# Fitting a nanobody to human Toll-like receptor 5

A protein surface that mixes charged and nonpolar groups poses a chemical problem. A binder gains by covering the nonpolar groups, but every polar group it strips of water needs a new partner. Here the surface belongs to human Toll-like receptor 5 (TLR5), and the binder is a nanobody with three variable loops, CDR1 to CDR3. All structures and binding effects described here are computed, and none is measured.

Target sequence: YKYDAYLCFSSKDFTWVQNALLKHLDTQYSDQNRFNLCFEERDFVPGENRIANIQDAIWNSRKIVCLVSRHFLRDGWCLEAFSYAQGRCLSDLNSALIMVVVGSLSQYQLMKHQSIRGFVQKQQYLRWPEDLQDVGWFLHKLSQQI

Starting nanobody: EVQLVESGGGLVQPGGSLRLSCAASGFTFSSYAMGWFRQAPGQEREFVALISWSGGSTDYSDSAKGRFTISRDNAKNTVYLQMNSLKPEDTGVYFCAAEDYWSPGESSEYDYWGQGTQVTVSS

Residues are numbered sequentially along each chain, without an antibody numbering scheme. Each mutant is compared with the template, the best design so far. The first template is the starting nanobody, which has no reliably predicted position on TLR5.

## The CDR2 and CDR3 loops

Changing the binder's tryptophan 53 to threonine, in CDR2, leaves the prediction as poor as before. A large ring gives way to a small polar group, but neither version docks convincingly, so there are no contacts to compare. The replacement is dropped.

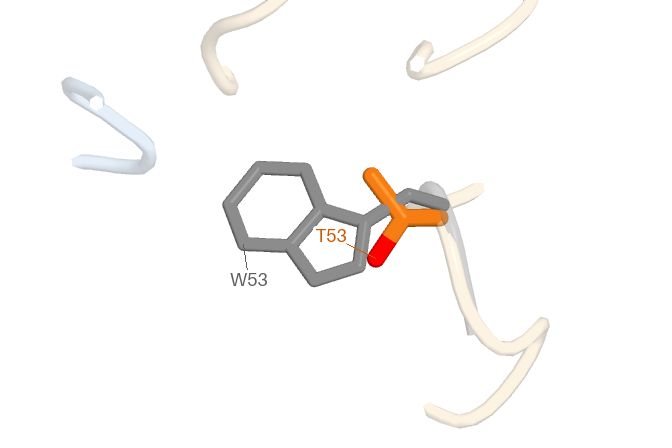
Tryptophan 53 to threonine, with the old binder laid onto the new pose; in close-ups the old side chain is gray, the new one orange and target residues blue, though none is near enough to draw here. Each close-up shows one of several predicted models, with close polar atoms joined by dashes; the text goes by what most predictions agree on, which may be fewer bonds.

In CDR3, aspartate 100 to glutamate also makes no computed difference. The side chain keeps its charge and grows by one methylene group, and the nanobody still lacks a dependable placement. The template is unchanged.

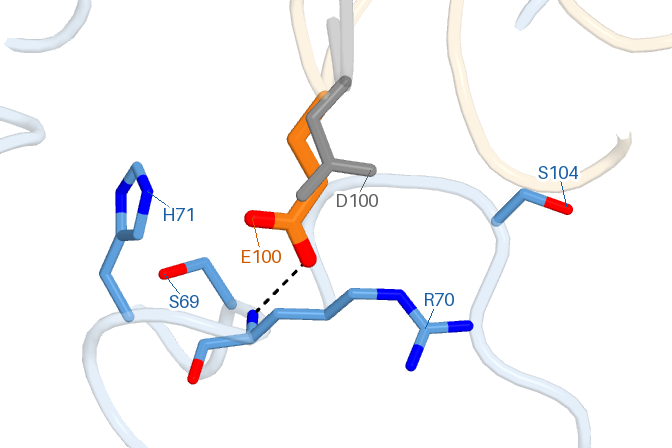
Aspartate 100 to glutamate, with target Ser69, Arg70, His71 and Ser104.

The mutant with tryptophan 102 to isoleucine comes out far ahead in the prediction. A defined complex now appears, in which binder Ile102 packs against target Glu130 and Leu132 and makes a backbone hydrogen bond to target Trp128. A compact, branched side chain plausibly lets the main chain approach where the bulky indole could not. This mutant becomes the template.

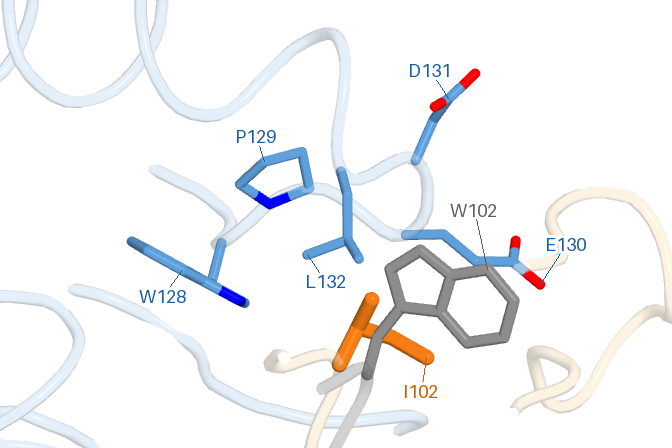
Tryptophan 102 to isoleucine, with target Trp128, Glu130, Leu132 and their neighbors.

## Around target Arg70, Asn19 and Leu132

Serine 31 to aspartate, in CDR1, combined with aspartate 100 to glutamate leaves the modelled interaction about as strong as before. In the template, binder Ser31 hydrogen-bonds to target Arg70, and binder Asp100 forms a salt bridge with it. In the mutant, Asp31 takes over the salt bridge and hydrogen-bonds to target Ser104, while Glu100 bonds to target His71. Some contacts appear elsewhere, but binder Glu109 leaves target Thr15 and Trp16. The exchange seems roughly even, and the template stays.

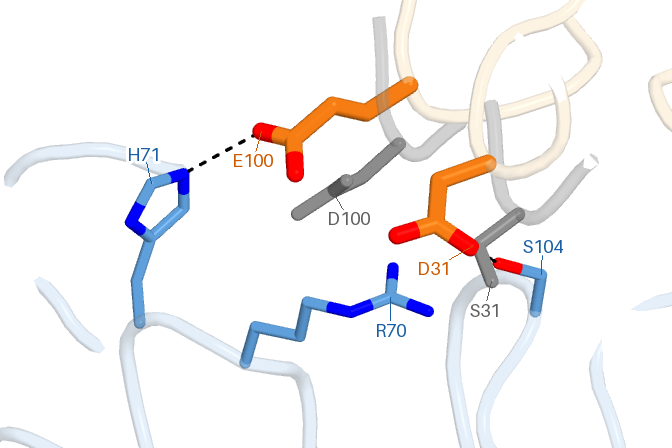
Serine 31 to aspartate and aspartate 100 to glutamate, with target Arg70, His71 and Ser104.

Together, proline 104 to aspartate and glycine 105 to leucine are computed to be highly unfavorable. Binder Pro104 only grazes target Leu132 and Gly105 has no lasting partner, yet the mutant loses any reliable placement. Proline restricts a backbone and glycine permits unusual turns, so replacing both may disturb the shape of CDR3. The pair is rejected.

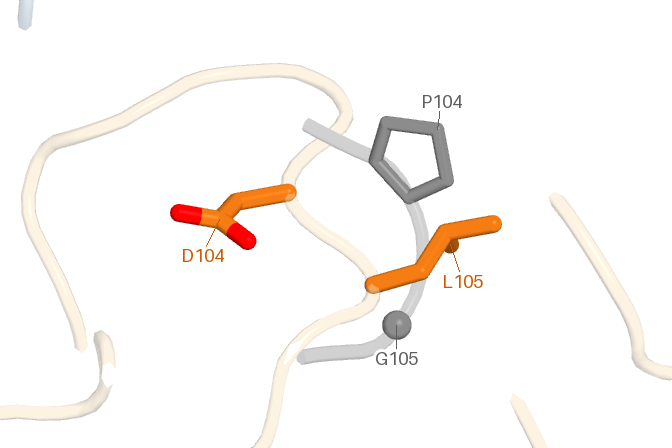
Proline 104 to aspartate and glycine 105 to leucine, with the old binder laid onto the new pose and no target residue within drawing range.

With serine 31 to aspartate, aspartate 100 to glutamate and serine 103 to tyrosine, the modelled interaction gets stronger. Binder Ser103 merely brushes target Trp16 and Leu132, whereas Tyr103 lies against Asn19 and Ala20 on a target helix and hydrogen-bonds to the Asn19 backbone. The two acids again engage target Arg70, Ser104 and His71, although Glu100 sits near the like charge of target Asp13. Because the acidic pair alone makes little difference, the gain points to the tyrosine, whose ring can reach surface that serine cannot. All three replacements enter the template.

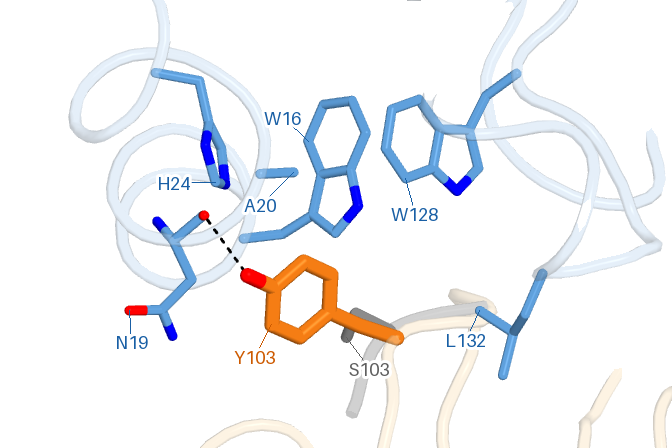
Serine 103 to tyrosine, with target Trp16, Asn19, Ala20, His24, Trp128 and Leu132.

A mutant carrying tryptophan 53 to leucine and tyrosine 103 to leucine falls far behind in the prediction. In the template, binder Trp53 covers target Gly103, Ser104 and Glu130 and hydrogen-bonds to that glutamate, while Tyr103 holds the helix. With two leucines, no credible complex remains. Leucine offers neither a flat ring nor a side-chain hydrogen bond, which may explain the loss, though the two positions cannot be judged separately. Both aromatic residues stay.

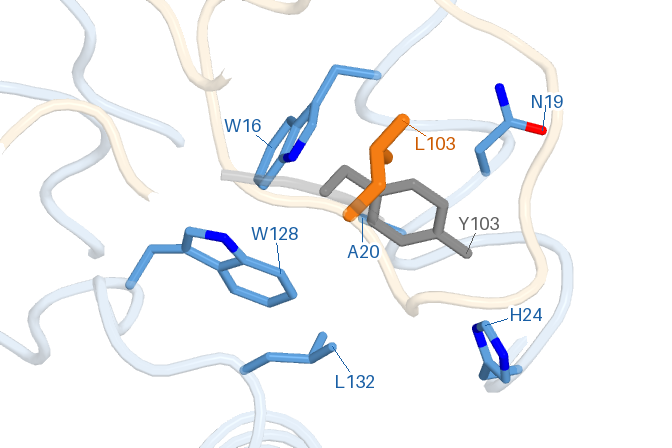
Tyrosine 103 to leucine, with target residues including Asn19, Ala20 and His24.

## The CDR3 flank beside target Leu132

On its own, proline 104 to aspartate is computed to be about neutral. Binder Pro104 now rests against target Leu132, which aspartate only skims. Binder Glu100 gains a salt bridge to target Arg70, while Asp31 loses its packing there. Such shifts appear to cancel, and the template keeps proline.

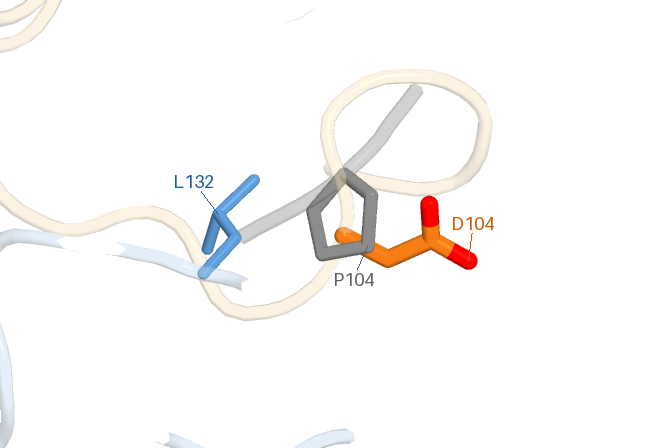
Proline 104 to aspartate, with target Leu132.

Glutamate 99 to valine with glycine 105 to leucine comes out roughly level in the prediction. Binder position 99 has no persistent target contact in either form. Leu105 reaches target Leu132, but binder Asp59 loses contact with that same residue, so the added packing may simply substitute for the old. The mutant is not adopted.

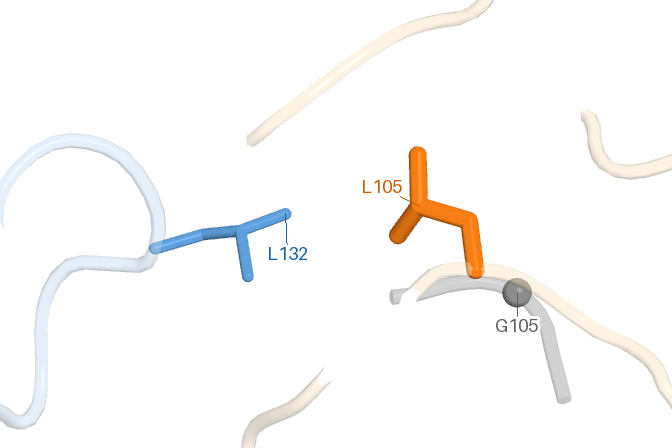
Glycine 105 to leucine, with target Leu132.

When glycine 105 to leucine accompanies glutamate 106 to serine, the modelled interaction gets weaker. Neither position holds the target steadily, before or after, so the effect is probably indirect. Binder Ile102 loses its backbone hydrogen bond to target Trp128, and Tyr103 loses its bond to the backbone of target Asn19. New contacts with target Arg70 and Trp16 apparently fail to compensate, and the template stands.

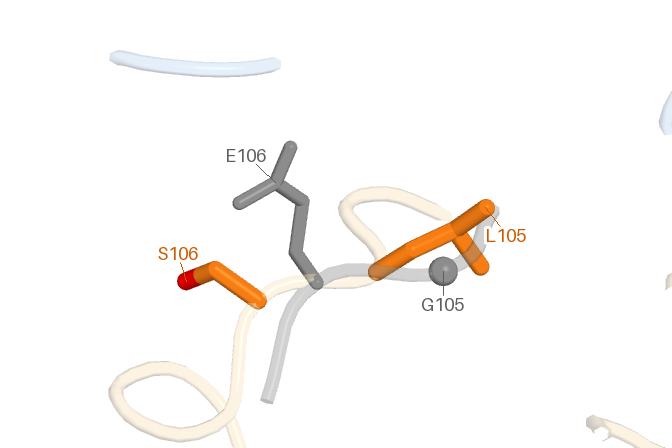
Glycine 105 to leucine and glutamate 106 to serine, with no target residue near enough to draw.

The combination of glutamate 99 to valine, proline 104 to aspartate and serine 108 to glycine is computed to be favorable. Binder Val99 has no stable target partner, Asp104 skims target Leu132, and Gly108 gives up serine's faint contact with target Thr15 and Asn19. Binder Tyr101 gains packing against target Gly103 as Trp53 loses it. These contacts do not explain the gain. Glycine may relax the loop, but it is not tested alone, so the credit belongs to the set. All three are carried forward.

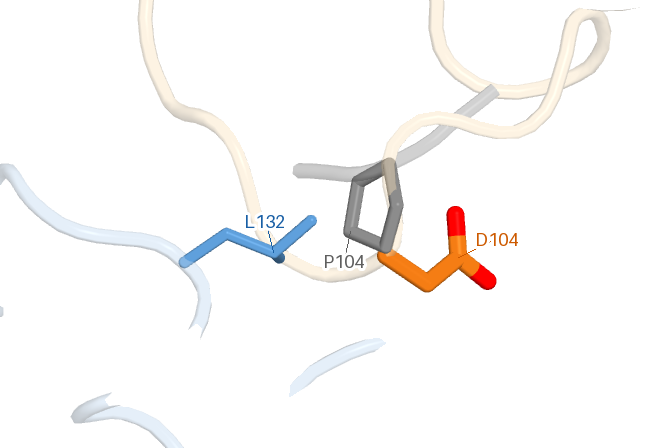
Proline 104 to aspartate in the triple mutant, with target Leu132.

Glutamate 106 to serine, now by itself, comes out ahead in the prediction. Neither side chain has a lasting target contact, so the interface offers no direct explanation. Removing a negative charge might help near an acidic target surface, but the unfavorable earlier pairing with Leu105 suggests that any benefit can be outweighed or depends on the surrounding loop. Ser106 joins the template.

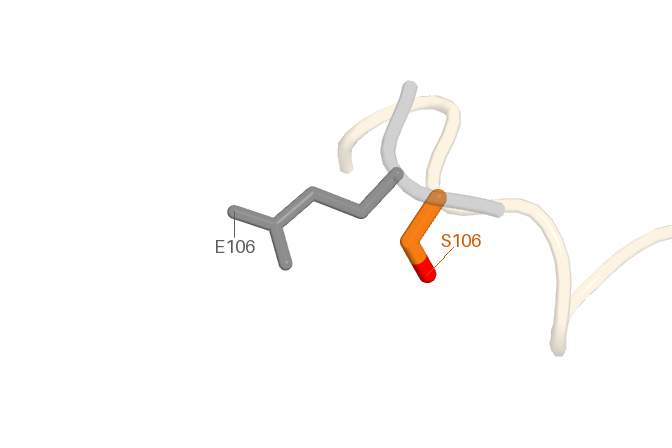
Glutamate 106 to serine, with no target residue within drawing range.

## Around target Glu130 and Trp16

Replacing serine 54 with arginine in CDR2 makes the modelled interaction weaker. Binder Ser54 hydrogen-bonds to target Glu130 through both backbone and side chain. Arginine keeps the backbone bond and lies against the glutamate, but forms no salt bridge despite its opposite charge. A short, well-placed hydroxyl seems to suit this position better, and serine is retained.

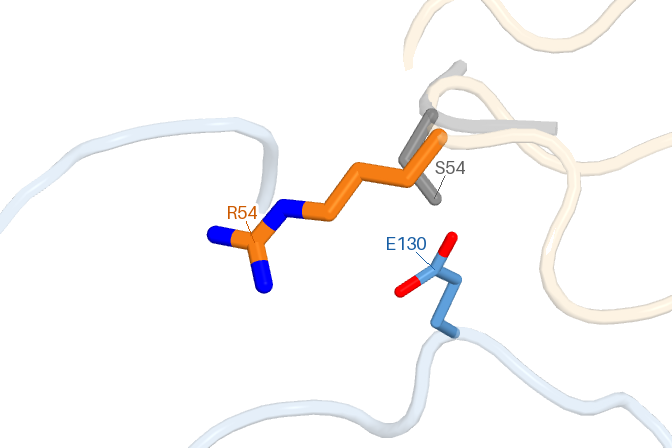
Serine 54 to arginine, with target Glu130.

Serine 52 to asparagine, tyrosine 101 to valine and aspartate 104 to glutamine put the mutant far behind in the prediction. Binder Tyr101 hydrogen-bonds to target Asp13 and packs against target Asp13, Trp16, Val102 and Gly103; valine retains only the Trp16 and Val102 contacts. The hydrogen bond from binder position 52 moves to the backbone of target Glu130, and Ser54 loses its own backbone bond to that residue. Gln104, like aspartate, hardly reaches target Leu132. Both the missing ring and the altered CDR2 bonding could contribute. The mutant is discarded.

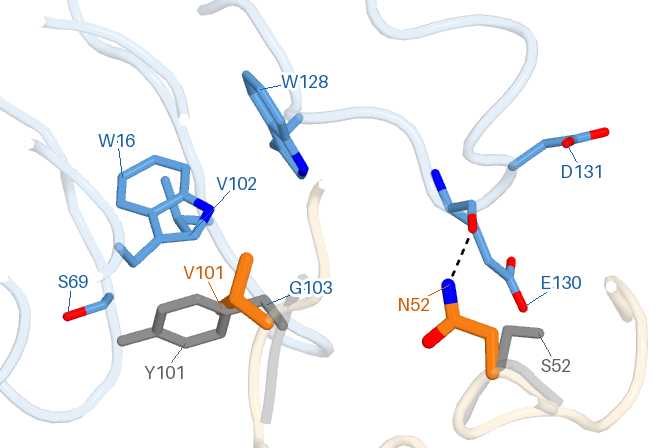
Tyrosine 101 to valine and serine 52 to asparagine, with target residues including Trp16, Val102, Gly103 and Glu130.

## The whole interface

The best design carries serine 31 to aspartate, glutamate 99 to valine, aspartate 100 to glutamate, tryptophan 102 to isoleucine, serine 103 to tyrosine, proline 104 to aspartate, glutamate 106 to serine and serine 108 to glycine. It comes out far ahead of the start in the prediction, and its interface is modelled with moderate confidence.

Final nanobody: EVQLVESGGGLVQPGGSLRLSCAASGFTFSDYAMGWFRQAPGQEREFVALISWSGGSTDYSDSAKGRFTISRDNAKNTVYLQMNSLKPEDTGVYFCAAVEYIYDGSSGEYDYWGQGTQVTVSS

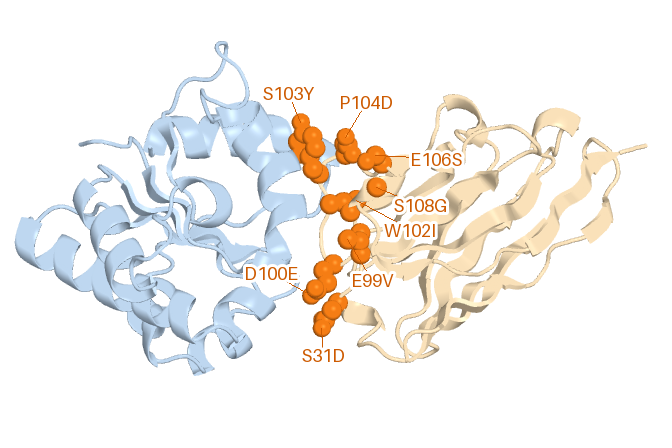
The final complex, with TLR5 pale blue, the nanobody pale orange and side chains that differ from the start as orange spheres.

The predictions favor a CDR3 with a compact hydrophobic residue between two tyrosines. Binder Ile102 meets target Leu132 and bonds through its backbone to target Trp128. Binder Tyr101 spans target Asp13, Trp16, Val102 and Gly103. In the final model, binder Tyr103 packs against target Asn19, Ala20, His24, Trp128 and Val135 and hydrogen-bonds to His24.

Around this core, the favored design has small hydroxyl side chains at binder positions 52 and 54 to bond with target Glu130, and tryptophan between them. Acids at binder positions 31 and 100 pair with target Arg70, although those two replacements bring no computed gain by themselves.

The predictions argue against tryptophan at binder position 102, arginine at 54, and combinations that strip the rings from 53 and 103 or alter 52, 101 and 104 together. No mutant with leucine at 105 improves on its template. Replacements from 104 to 108 make little direct contact and are best judged in the loop that will carry them.